Minibinder variants against a putative transcriptional regulator from Spirochaetales

The target was a putative transcriptional regulator from Spirochaetales, possibly one domain of the full protein.

Target sequence: MKDTNLNFKERLIDELNYRGLSNKEFAQKVGISLNTLGMYLYRGSIPAADVAVKMAQVLNTTAEYLILGTENNKPLPKQSTKTDWQKNEISRIVNSFTPSQLDNFIQIANAYKNAVSENTSSK

Starting binder sequence: SNVEDELFETIYEAEDELNMNNKKMIKKIVKQIEKNPKELSRIAGKEGIKGALKRLEELAVENTKDEKIKAEIEELFGAIFSQ

Modelled complex:
């Protein structure tokens, strides 16, 4: 089944390019030969599961992503309402924040909440 | 095949020695190996691996629109033929 998603070798190439890792550096970190890496990058070989896990560890991602192309958080989960979609999208964004970024986001969100609640006068 | 493997290894090792780090270029060259295995093997049988490499360069350049990548392909093969 052909999808718009990248296949394994294309995802691996993109990850190496994004991180600026040379083929030699990556092969050494994974514990494979340079030629073996070339077979994975260019000749359509798929690594065994243990090698794929090691690649994922070096790239700080998952073997599921490398092999299947699924992200840990799918960008558009199926939803029953637009409000559910909006809430899930906010959760996805927030889950990517560091604790300090989250603190700042909470301050911004509270400021917005207070601004839109201006008619809740006098209590 | 052995010819396909030898062509790939020559290209991959040369690109590494030149430190070009151009994965898009390598992908375009390998695609031509995969599309033309019988032609490249026949030429390798008649003219040796260098003849197949010359034909591979032609195929890769003909099938690449990006002028920077064309120039990089020609640089890579020029280095291979100089050795």
């Amino acid at each position: 089944m052909k999808d718009t998603n990248l296949n394994f070798k294309e995802r691996l190439i993109d990850e190496l390019n994004y991180r600026g890792l040379s083929n030699k550096e990556f092969a050494q970190k994974v514990g494979i030969s340079l030629n073996t890496l070339g077979m994975y990058l260019y000749r359509g070989s798929i690594p065994a599961a243990d090698v794929a896990v090691k690649m994922a560890q070096v790239l700080n991602t998952t073997a599921e992503y490398l092999i299947l192309g699924t992200e840990n958080n799918k960008p558009l989960p199926k939803q029953s309402t637009k409000t559910d979609w909006q809430k899930n999208e906010i959760s996805r964004i927030v889950n990517s924040f560091t604790p300090s970024q989250l603190d700042n986001f909470i301050q911004i969100a509270n400021a917005y909440k207070n601004a839109v609640s201006e008619n809740t006068s006098s209590k | 095949s052995n010819v396909e493997d030898e062509l790939f290894e020559t290209i991959y090792e040369a690109e590494d020695e030149l430190n070009m780090n151009n994965k898009k270029m390598i992908k375009k060259i390998v695609k031509q190996i995969e599309k033309n295995p019988k032609e490249l093997s026949r030429i390798a049988g008649k003219e040796g691996i260098k003849g197949a490499l010359k034909r591979l360069e032609e195929l890769a350049v003909e099938n690449t629109k990006d002028e920077k990548i064309k120039a990089e392909i020609e640089e890579l093969f020029g280095a291979i033929f100089s050795q």

All structures and changes in binding described here were predicted by computer, and none was measured in an experiment.

Trial 1 made the changes Phe8→Leu/Glu9→Gly in the binder's first helix, and predicted binding was reduced. Neither this variant nor the starting design could be placed reliably on the target, so contacts could not explain the difference, and the effects of the two changes could not be separated. The starting design remained the reference, the best design so far and the basis for the next trial.

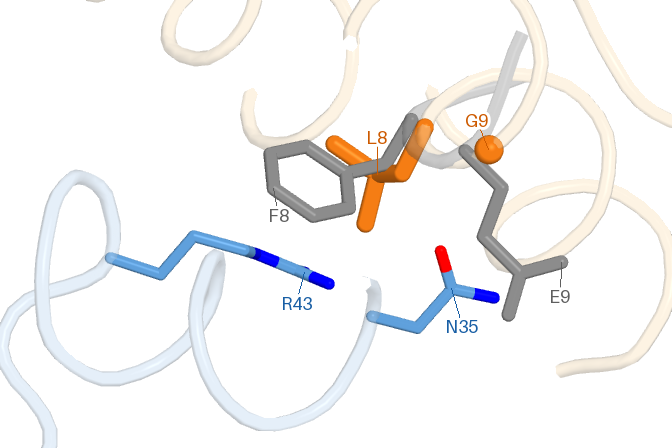
Phe8→Leu/Glu9→Gly near target Asn35 and Arg43, with the old binder laid onto the new pose; old side chains are gray, new ones orange and target residues blue. In every panel, a dashed line is a polar contact in that particular model; the discussion ignores those that don't recur across predictions.

In trial 2, Lys27→Glu in the second helix came out far ahead in the prediction. The binder now took a defined position, with its Glu27 forming a salt bridge to target Lys9 and resting against target Tyr42. A lysine here would have faced another positive charge, so the reversal probably turned repulsion into attraction. This variant became the reference.

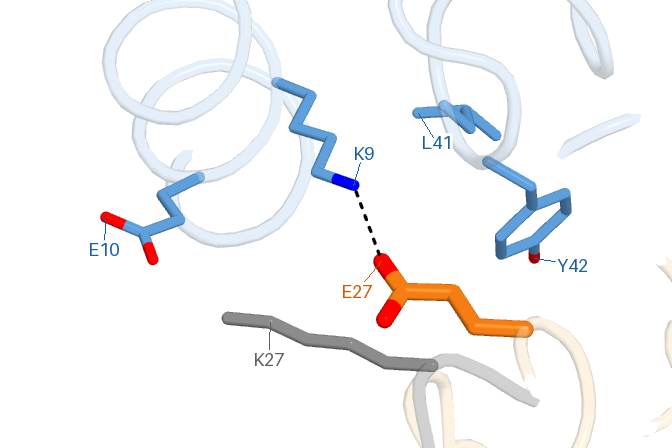
Lys27→Glu with target Lys9, Glu10, Leu41 and Tyr42.

Trial 3 tested Tyr12→Gln in the first helix, and predicted affinity fell sharply. In the reference, the tyrosine lay against target Leu34, Asn35, Gly38 and Tyr42, whereas the glutamine variant had no dependable placement. Glycine leaves a hollow on a helix surface, which a broad ring probably covered better than a flexible polar chain could. Binder Tyr12 was kept.

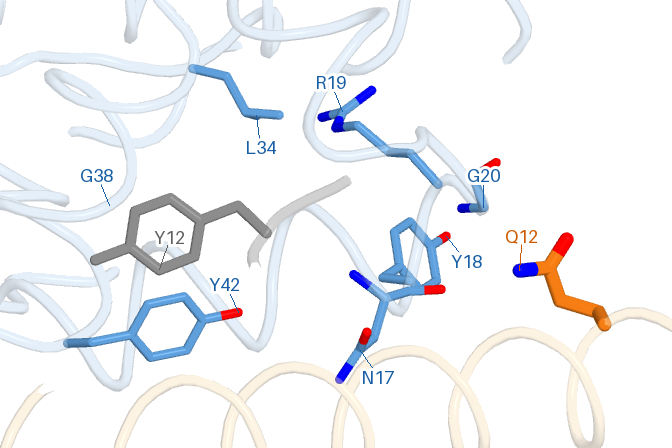
Tyr12→Gln, laid onto the earlier design's pose, with target residues including Leu34, Gly38 and Tyr42.

With Tyr12→Ile, trial 4 was predicted to bind much worse than the reference. Isoleucine still reached target Leu34 and Tyr42 but not Asn35 or Gly38, and the binder shifted. Binder Asp5 and Glu9 lost their backbone hydrogen bonds with target Asn35, and binder Glu13 lost its salt bridge to target Lys24. New contacts, from binder Asp5 to target Arg43 and from binder Phe8 to target Gly38 and Tyr42, apparently did not compensate. Being hydrophobic seemed insufficient at this site.

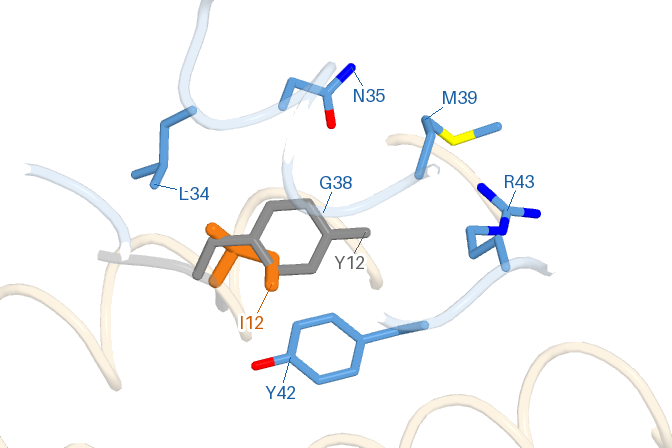
Tyr12→Ile with target Leu34, Asn35, Gly38, Met39, Tyr42 and Arg43.

Trial 5 introduced Asp16→Leu in the first helix, which greatly reduced predicted binding. The aspartate had hydrogen-bonded to the backbone of target Asn23 and Lys24, and with leucine the complex became uncertain. A carboxylate suits the exposed backbone NH groups at the start of a helix, and leucine's inability to pair with them was the likely cause. The reference stood.

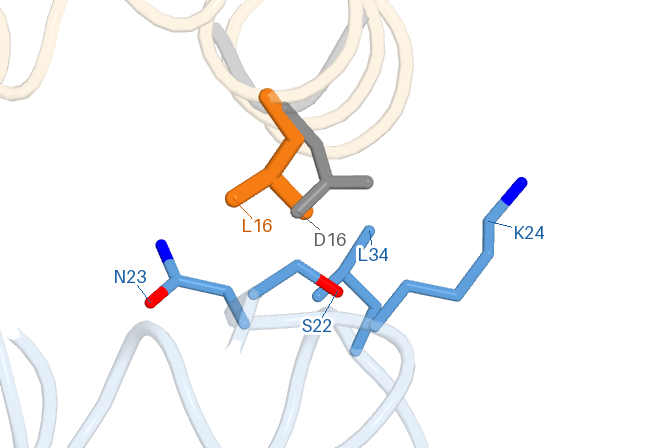
Asp16→Leu, laid onto the earlier design's pose, with target Ser22, Asn23, Lys24 and Leu34.

For trial 6, the change was Lys23→Pro, early in the second helix, and predicted affinity rose. Proline kept the lysine's contacts with target Ile13 and Tyr42 but gave up its hydrogen bond to that tyrosine, while binder Asp16 gained packing against target Asn23. Proline is often well tolerated in a helix's first turn, and its rigid ring may have steadied this part of the interface. It was carried forward.

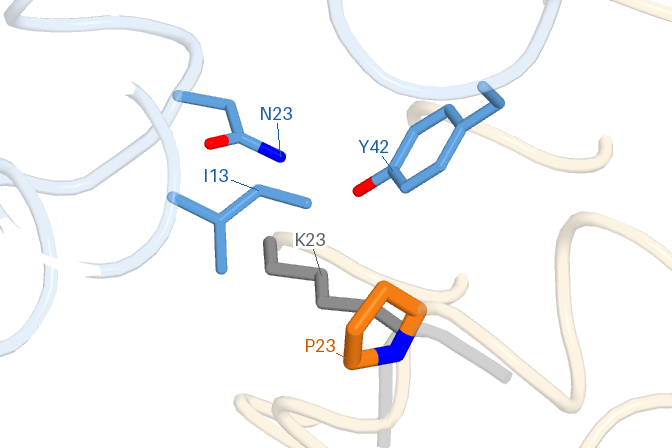
Lys23→Pro with target Ile13, Asn23 and Tyr42.

Trial 7, Glu34→Leu in the second helix, came out far behind in the prediction. The glutamate had both lain against target Arg43 and formed a salt bridge with it, and the leucine variant found no reliable position. Leucine offered bulk without charge, which suggested that the ion pair mattered. The change was dropped.

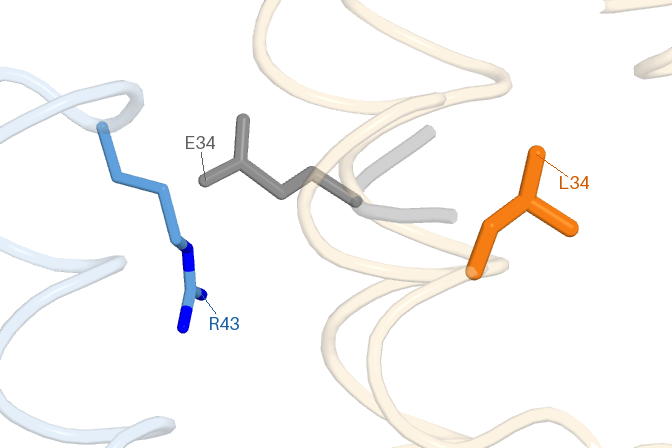
Glu34→Leu, laid onto the earlier design's pose, with target Arg43.

In trial 8, Glu13→Gln in the first helix left predicted binding essentially unchanged. The glutamate had paired with target Lys24 and touched target Leu34, while glutamine only grazed them. This salt bridge thus appeared dispensable, a reminder that ion pairs in a model can differ widely in worth. The reference kept Glu13.

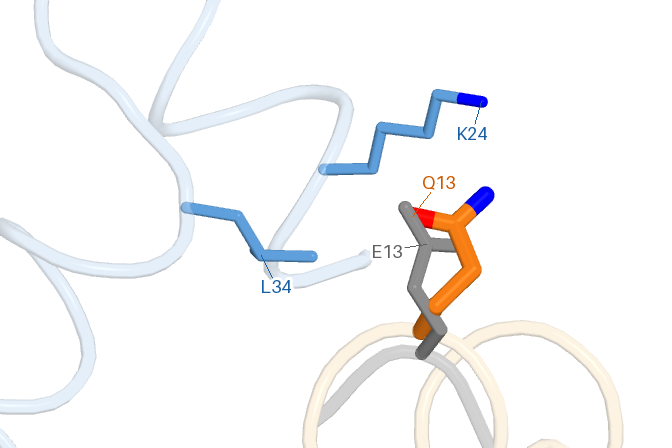
Glu13→Gln with target Lys24 and Leu34.

Trial 9 tried Pro23→Phe, and the variant was predicted to bind worse. Phenylalanine met the same target residues, Ile13 and Tyr42, but neighbouring contacts moved. Binder Val30 gained packing against target Tyr42 as binder Glu27 lost it, and binder Asp16 no longer lay against target Asn23. Since lysine had also trailed proline, a compact, rigid residue seemed to fit best, and Pro23 stayed.

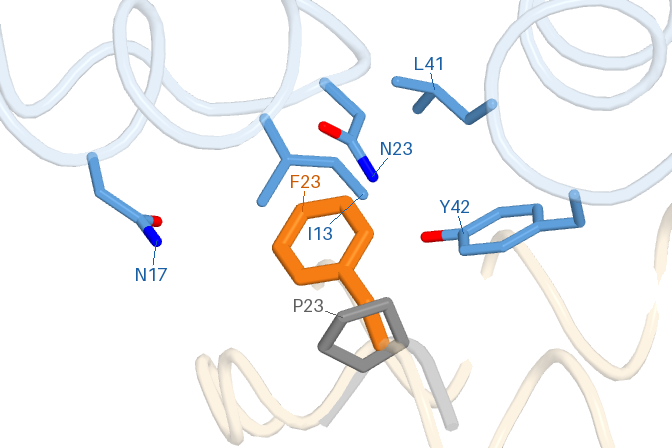
Pro23→Phe with target Ile13, Asn17, Asn23, Leu41 and Tyr42.

Trial 10 made the change Tyr12→Phe, and predicted affinity fell steeply. The ring still met target Leu34, Gly38 and Tyr42, but it left Asn35 and reached Asn23 and Leu41 as the binder moved. Binder Asp5 and Glu9 lost their backbone hydrogen bonds with target Asn35, although binder Glu4 and Asp5 gained salt bridges to target Arg43. The tyrosine hydroxyl may have helped set the binder's position, but no hydrogen bond from it was seen, so its role remained unexplained. The reference was retained.

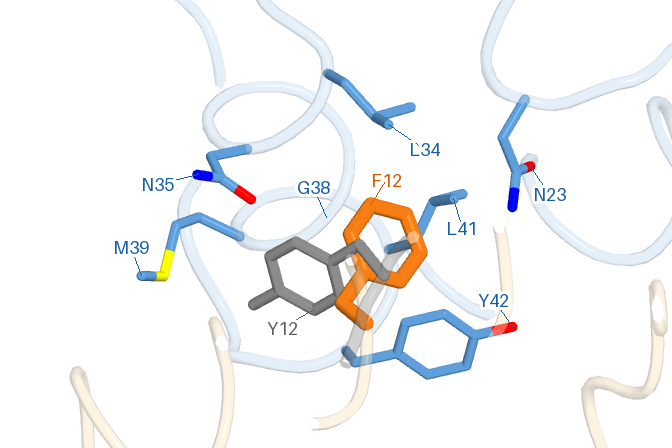
Tyr12→Phe with target residues including Asn23, Leu34, Asn35, Gly38, Leu41 and Tyr42.

Trial 11 combined Glu17→Asp/Asn19→Gln, at the end of the first helix and in the following loop, and predicted binding improved. Neither original residue had held a lasting contact with the target. Binder Asp17 now formed a salt bridge to target Lys24, against which binder Glu13 also packed, while binder Gln19 just brushed target Ser22. The new ion pair was a plausible contributor, but neither change was tested alone. Both entered the reference.

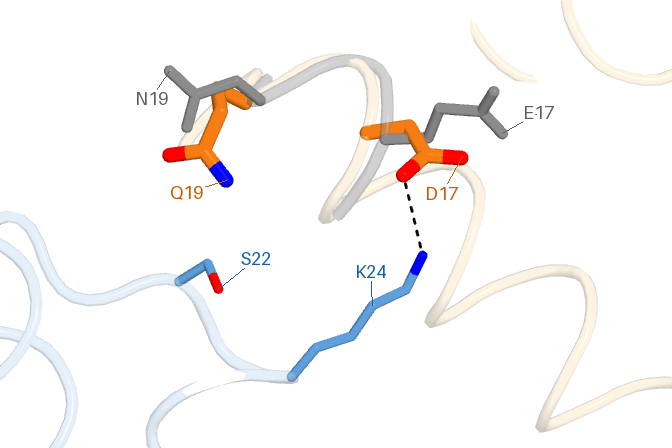
Glu17→Asp/Asn19→Gln with target Ser22 and Lys24.

With Asp5→Pro in the first helix, trial 12 finished far behind in the prediction. The aspartate had made a backbone hydrogen bond with target Asn35, and the proline variant could not be placed with confidence. Proline removes both the carboxylate and the backbone NH, so it may have broken that contact or distorted the helix around it. It was not kept.

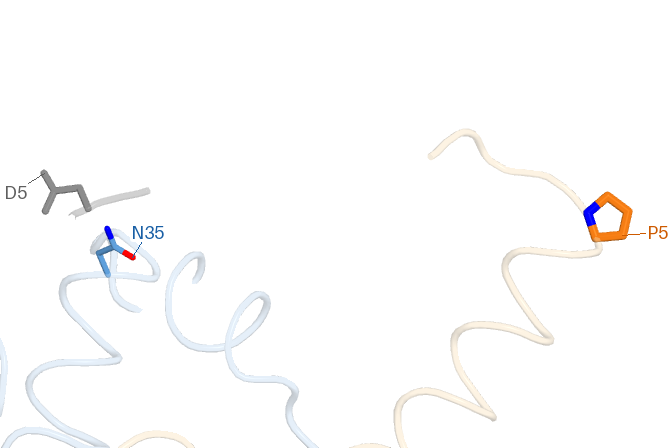
Asp5→Pro, laid onto the earlier design's pose, with target Asn35.

Trial 13 placed Asn21→Arg in the binder's loop, and the variant was predicted to bind better. The asparagine had scarcely reached target Asn17. Arginine lay along target Ile13 and Leu16 and hydrogen-bonded to target Asn17, Asn23 and the backbone of Leu21. Its long stem and polar tip seemed well matched to this mixed patch. Elsewhere, binder Glu15 gained packing against target Tyr42, and binder Glu13 showed its salt bridge to target Lys24 again. This became the reference.

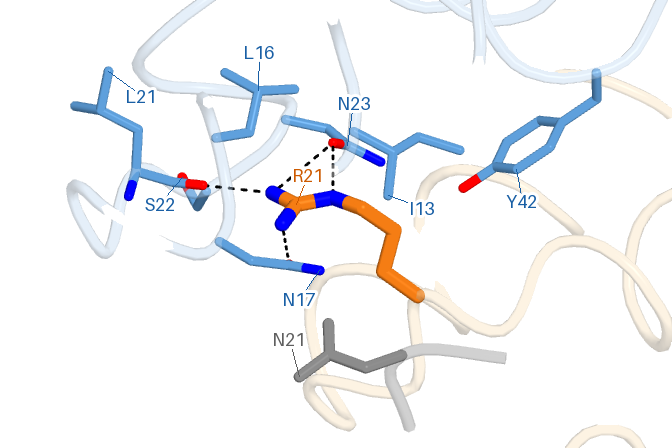
Asn21→Arg with target residues including Ile13, Leu16, Asn17, Leu21 and Asn23.

In trial 14, Arg21→Glu/Ile26→Glu reduced predicted binding severely, and no reliable complex remained. The changes removed both the arginine's network and the nonpolar contact between Ile26, in the binder's second helix, and target Tyr42. Negative charge beside these partly hydrophobic surfaces was probably costly, though the loss could not be assigned to either position. Both changes were discarded.

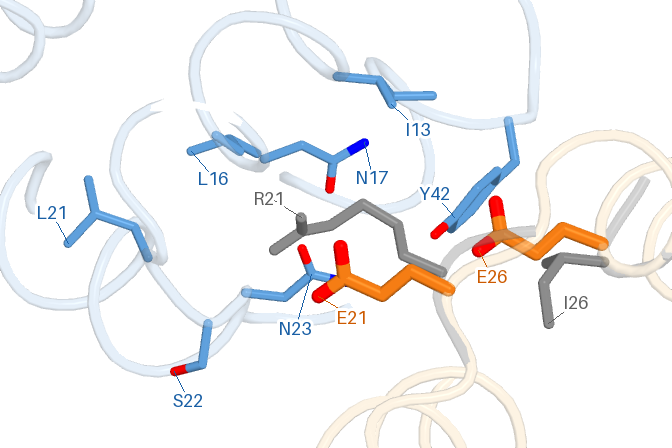
Arg21→Glu/Ile26→Glu, laid onto the earlier design's pose, with target residues including Ile13, Leu16, Asn17 and Tyr42.

Trial 15 tested Ile26→Val, and predicted affinity stayed about level. Valine rested against target Tyr42 just as isoleucine had, so the smaller branched side chain appeared sufficient. The reference retained Ile26.

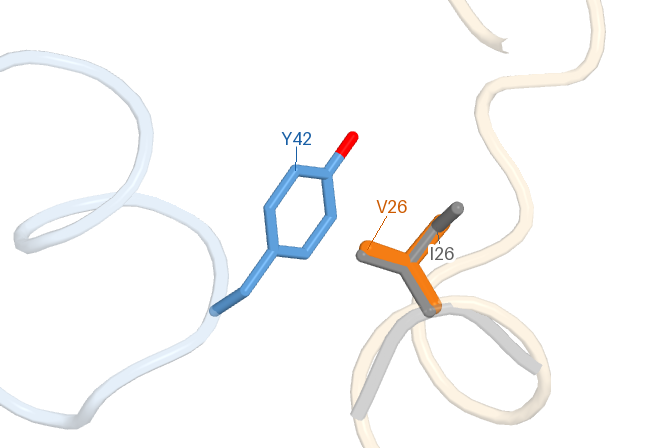
Ile26→Val with target Tyr42.

Phe8→Tyr, in trial 16, made little difference to predicted binding. Both rings lay against target Arg43, and tyrosine added a hydrogen bond to it. Such a bond must compete with water, which may be why it brought no clear gain. Binder Phe8 stayed.

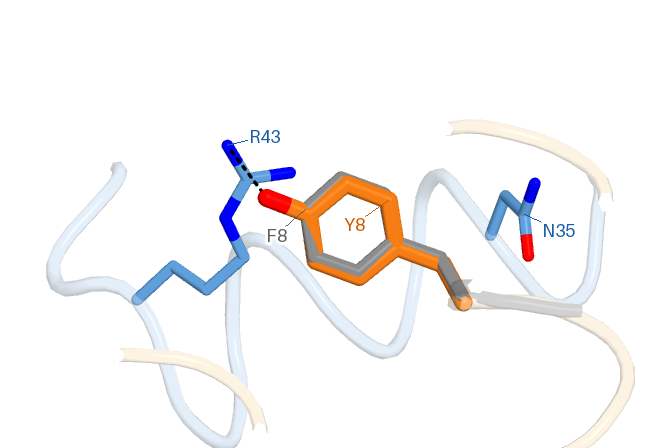
Phe8→Tyr with target Asn35 and Arg43.

Trial 17 introduced Arg21→Tyr, which came out behind in the prediction. Tyrosine packed only against target Asn23, losing the arginine's hydrogen bonds and its contacts with target Ile13 and Leu16. A stiff ring probably could not follow the path of the flexible chain, and the reference stood.

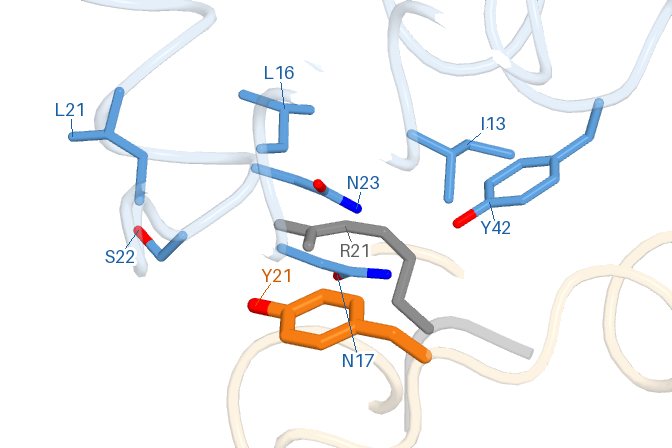
Arg21→Tyr with target residues including Ile13, Leu16, Asn17, Leu21 and Asn23.

In trial 18, the change was Arg21→His, and predicted affinity fell. Histidine made no persistent contact with the target, leaving the patch around target Ile13, Leu16 and Asn17 without the arginine's interactions. Like asparagine, it could form hydrogen bonds but was probably too short to use them here. Binder Arg21 was kept.

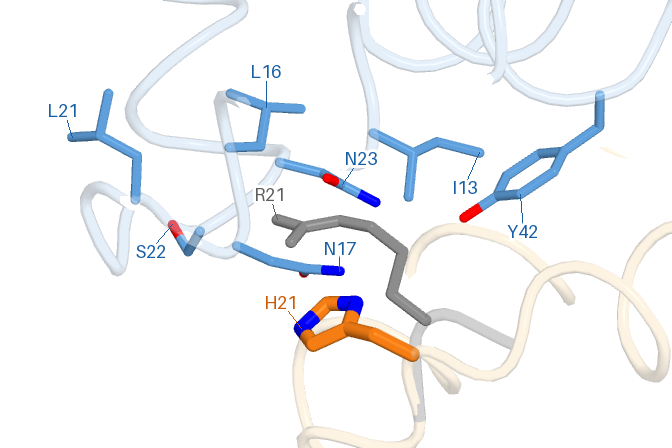
Arg21→His with target residues including Ile13, Leu16, Asn17, Leu21 and Asn23.

The best design overall came from trial 13 and carried Glu17→Asp/Asn19→Gln/Asn21→Arg/Lys23→Pro/Lys27→Glu. It was predicted to bind far better than the start, with a confidently modelled interface.

Final binder sequence: SNVEDELFETIYEAEDDLQMRNPKMIEKIVKQIEKNPKELSRIAGKEGIKGALKRLEELAVENTKDEKIKAEIEELFGAIFSQ

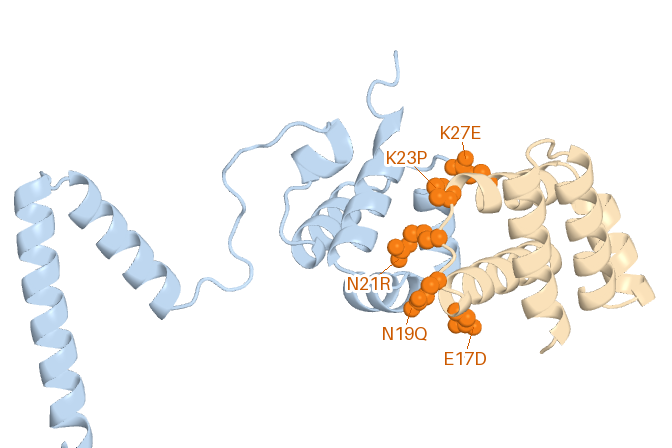
The whole final complex, with the target pale blue, the binder pale orange and side chains that differ from the start as orange spheres.

Taken together, the predictions favored a binder that packed around target Gly38 and Tyr42 and met the nearby positive charges with acidic side chains. On the binder's first helix, they favored tyrosine at position 12 and an aspartate at 16 to engage the backbone of target Asn23 and Lys24, with binder Asp5 and Glu9 holding target Asn35. In the loop, they preferred arginine at 21, which combined reach, nonpolar packing and hydrogen bonding. On the second helix, they favored a compact proline at 23 and glutamates at 27 and 34, facing target Lys9 and Arg43 respectively. Binder Asp17, opposite target Lys24, was supported only in combination with binder Gln19.

The predictions left some freedom in the binder: phenylalanine or tyrosine at 8, glutamate or glutamine at 13, and isoleucine or valine at 26. They argued against replacing Tyr12, even with phenylalanine, and against leucine at 16 or 34, lysine at 27, proline at 5, a bulky residue at 23, and short or aromatic residues at 21. The pairs Phe8→Leu/Glu9→Gly and Arg21→Glu/Ile26→Glu were also disfavored, though their members were never judged singly.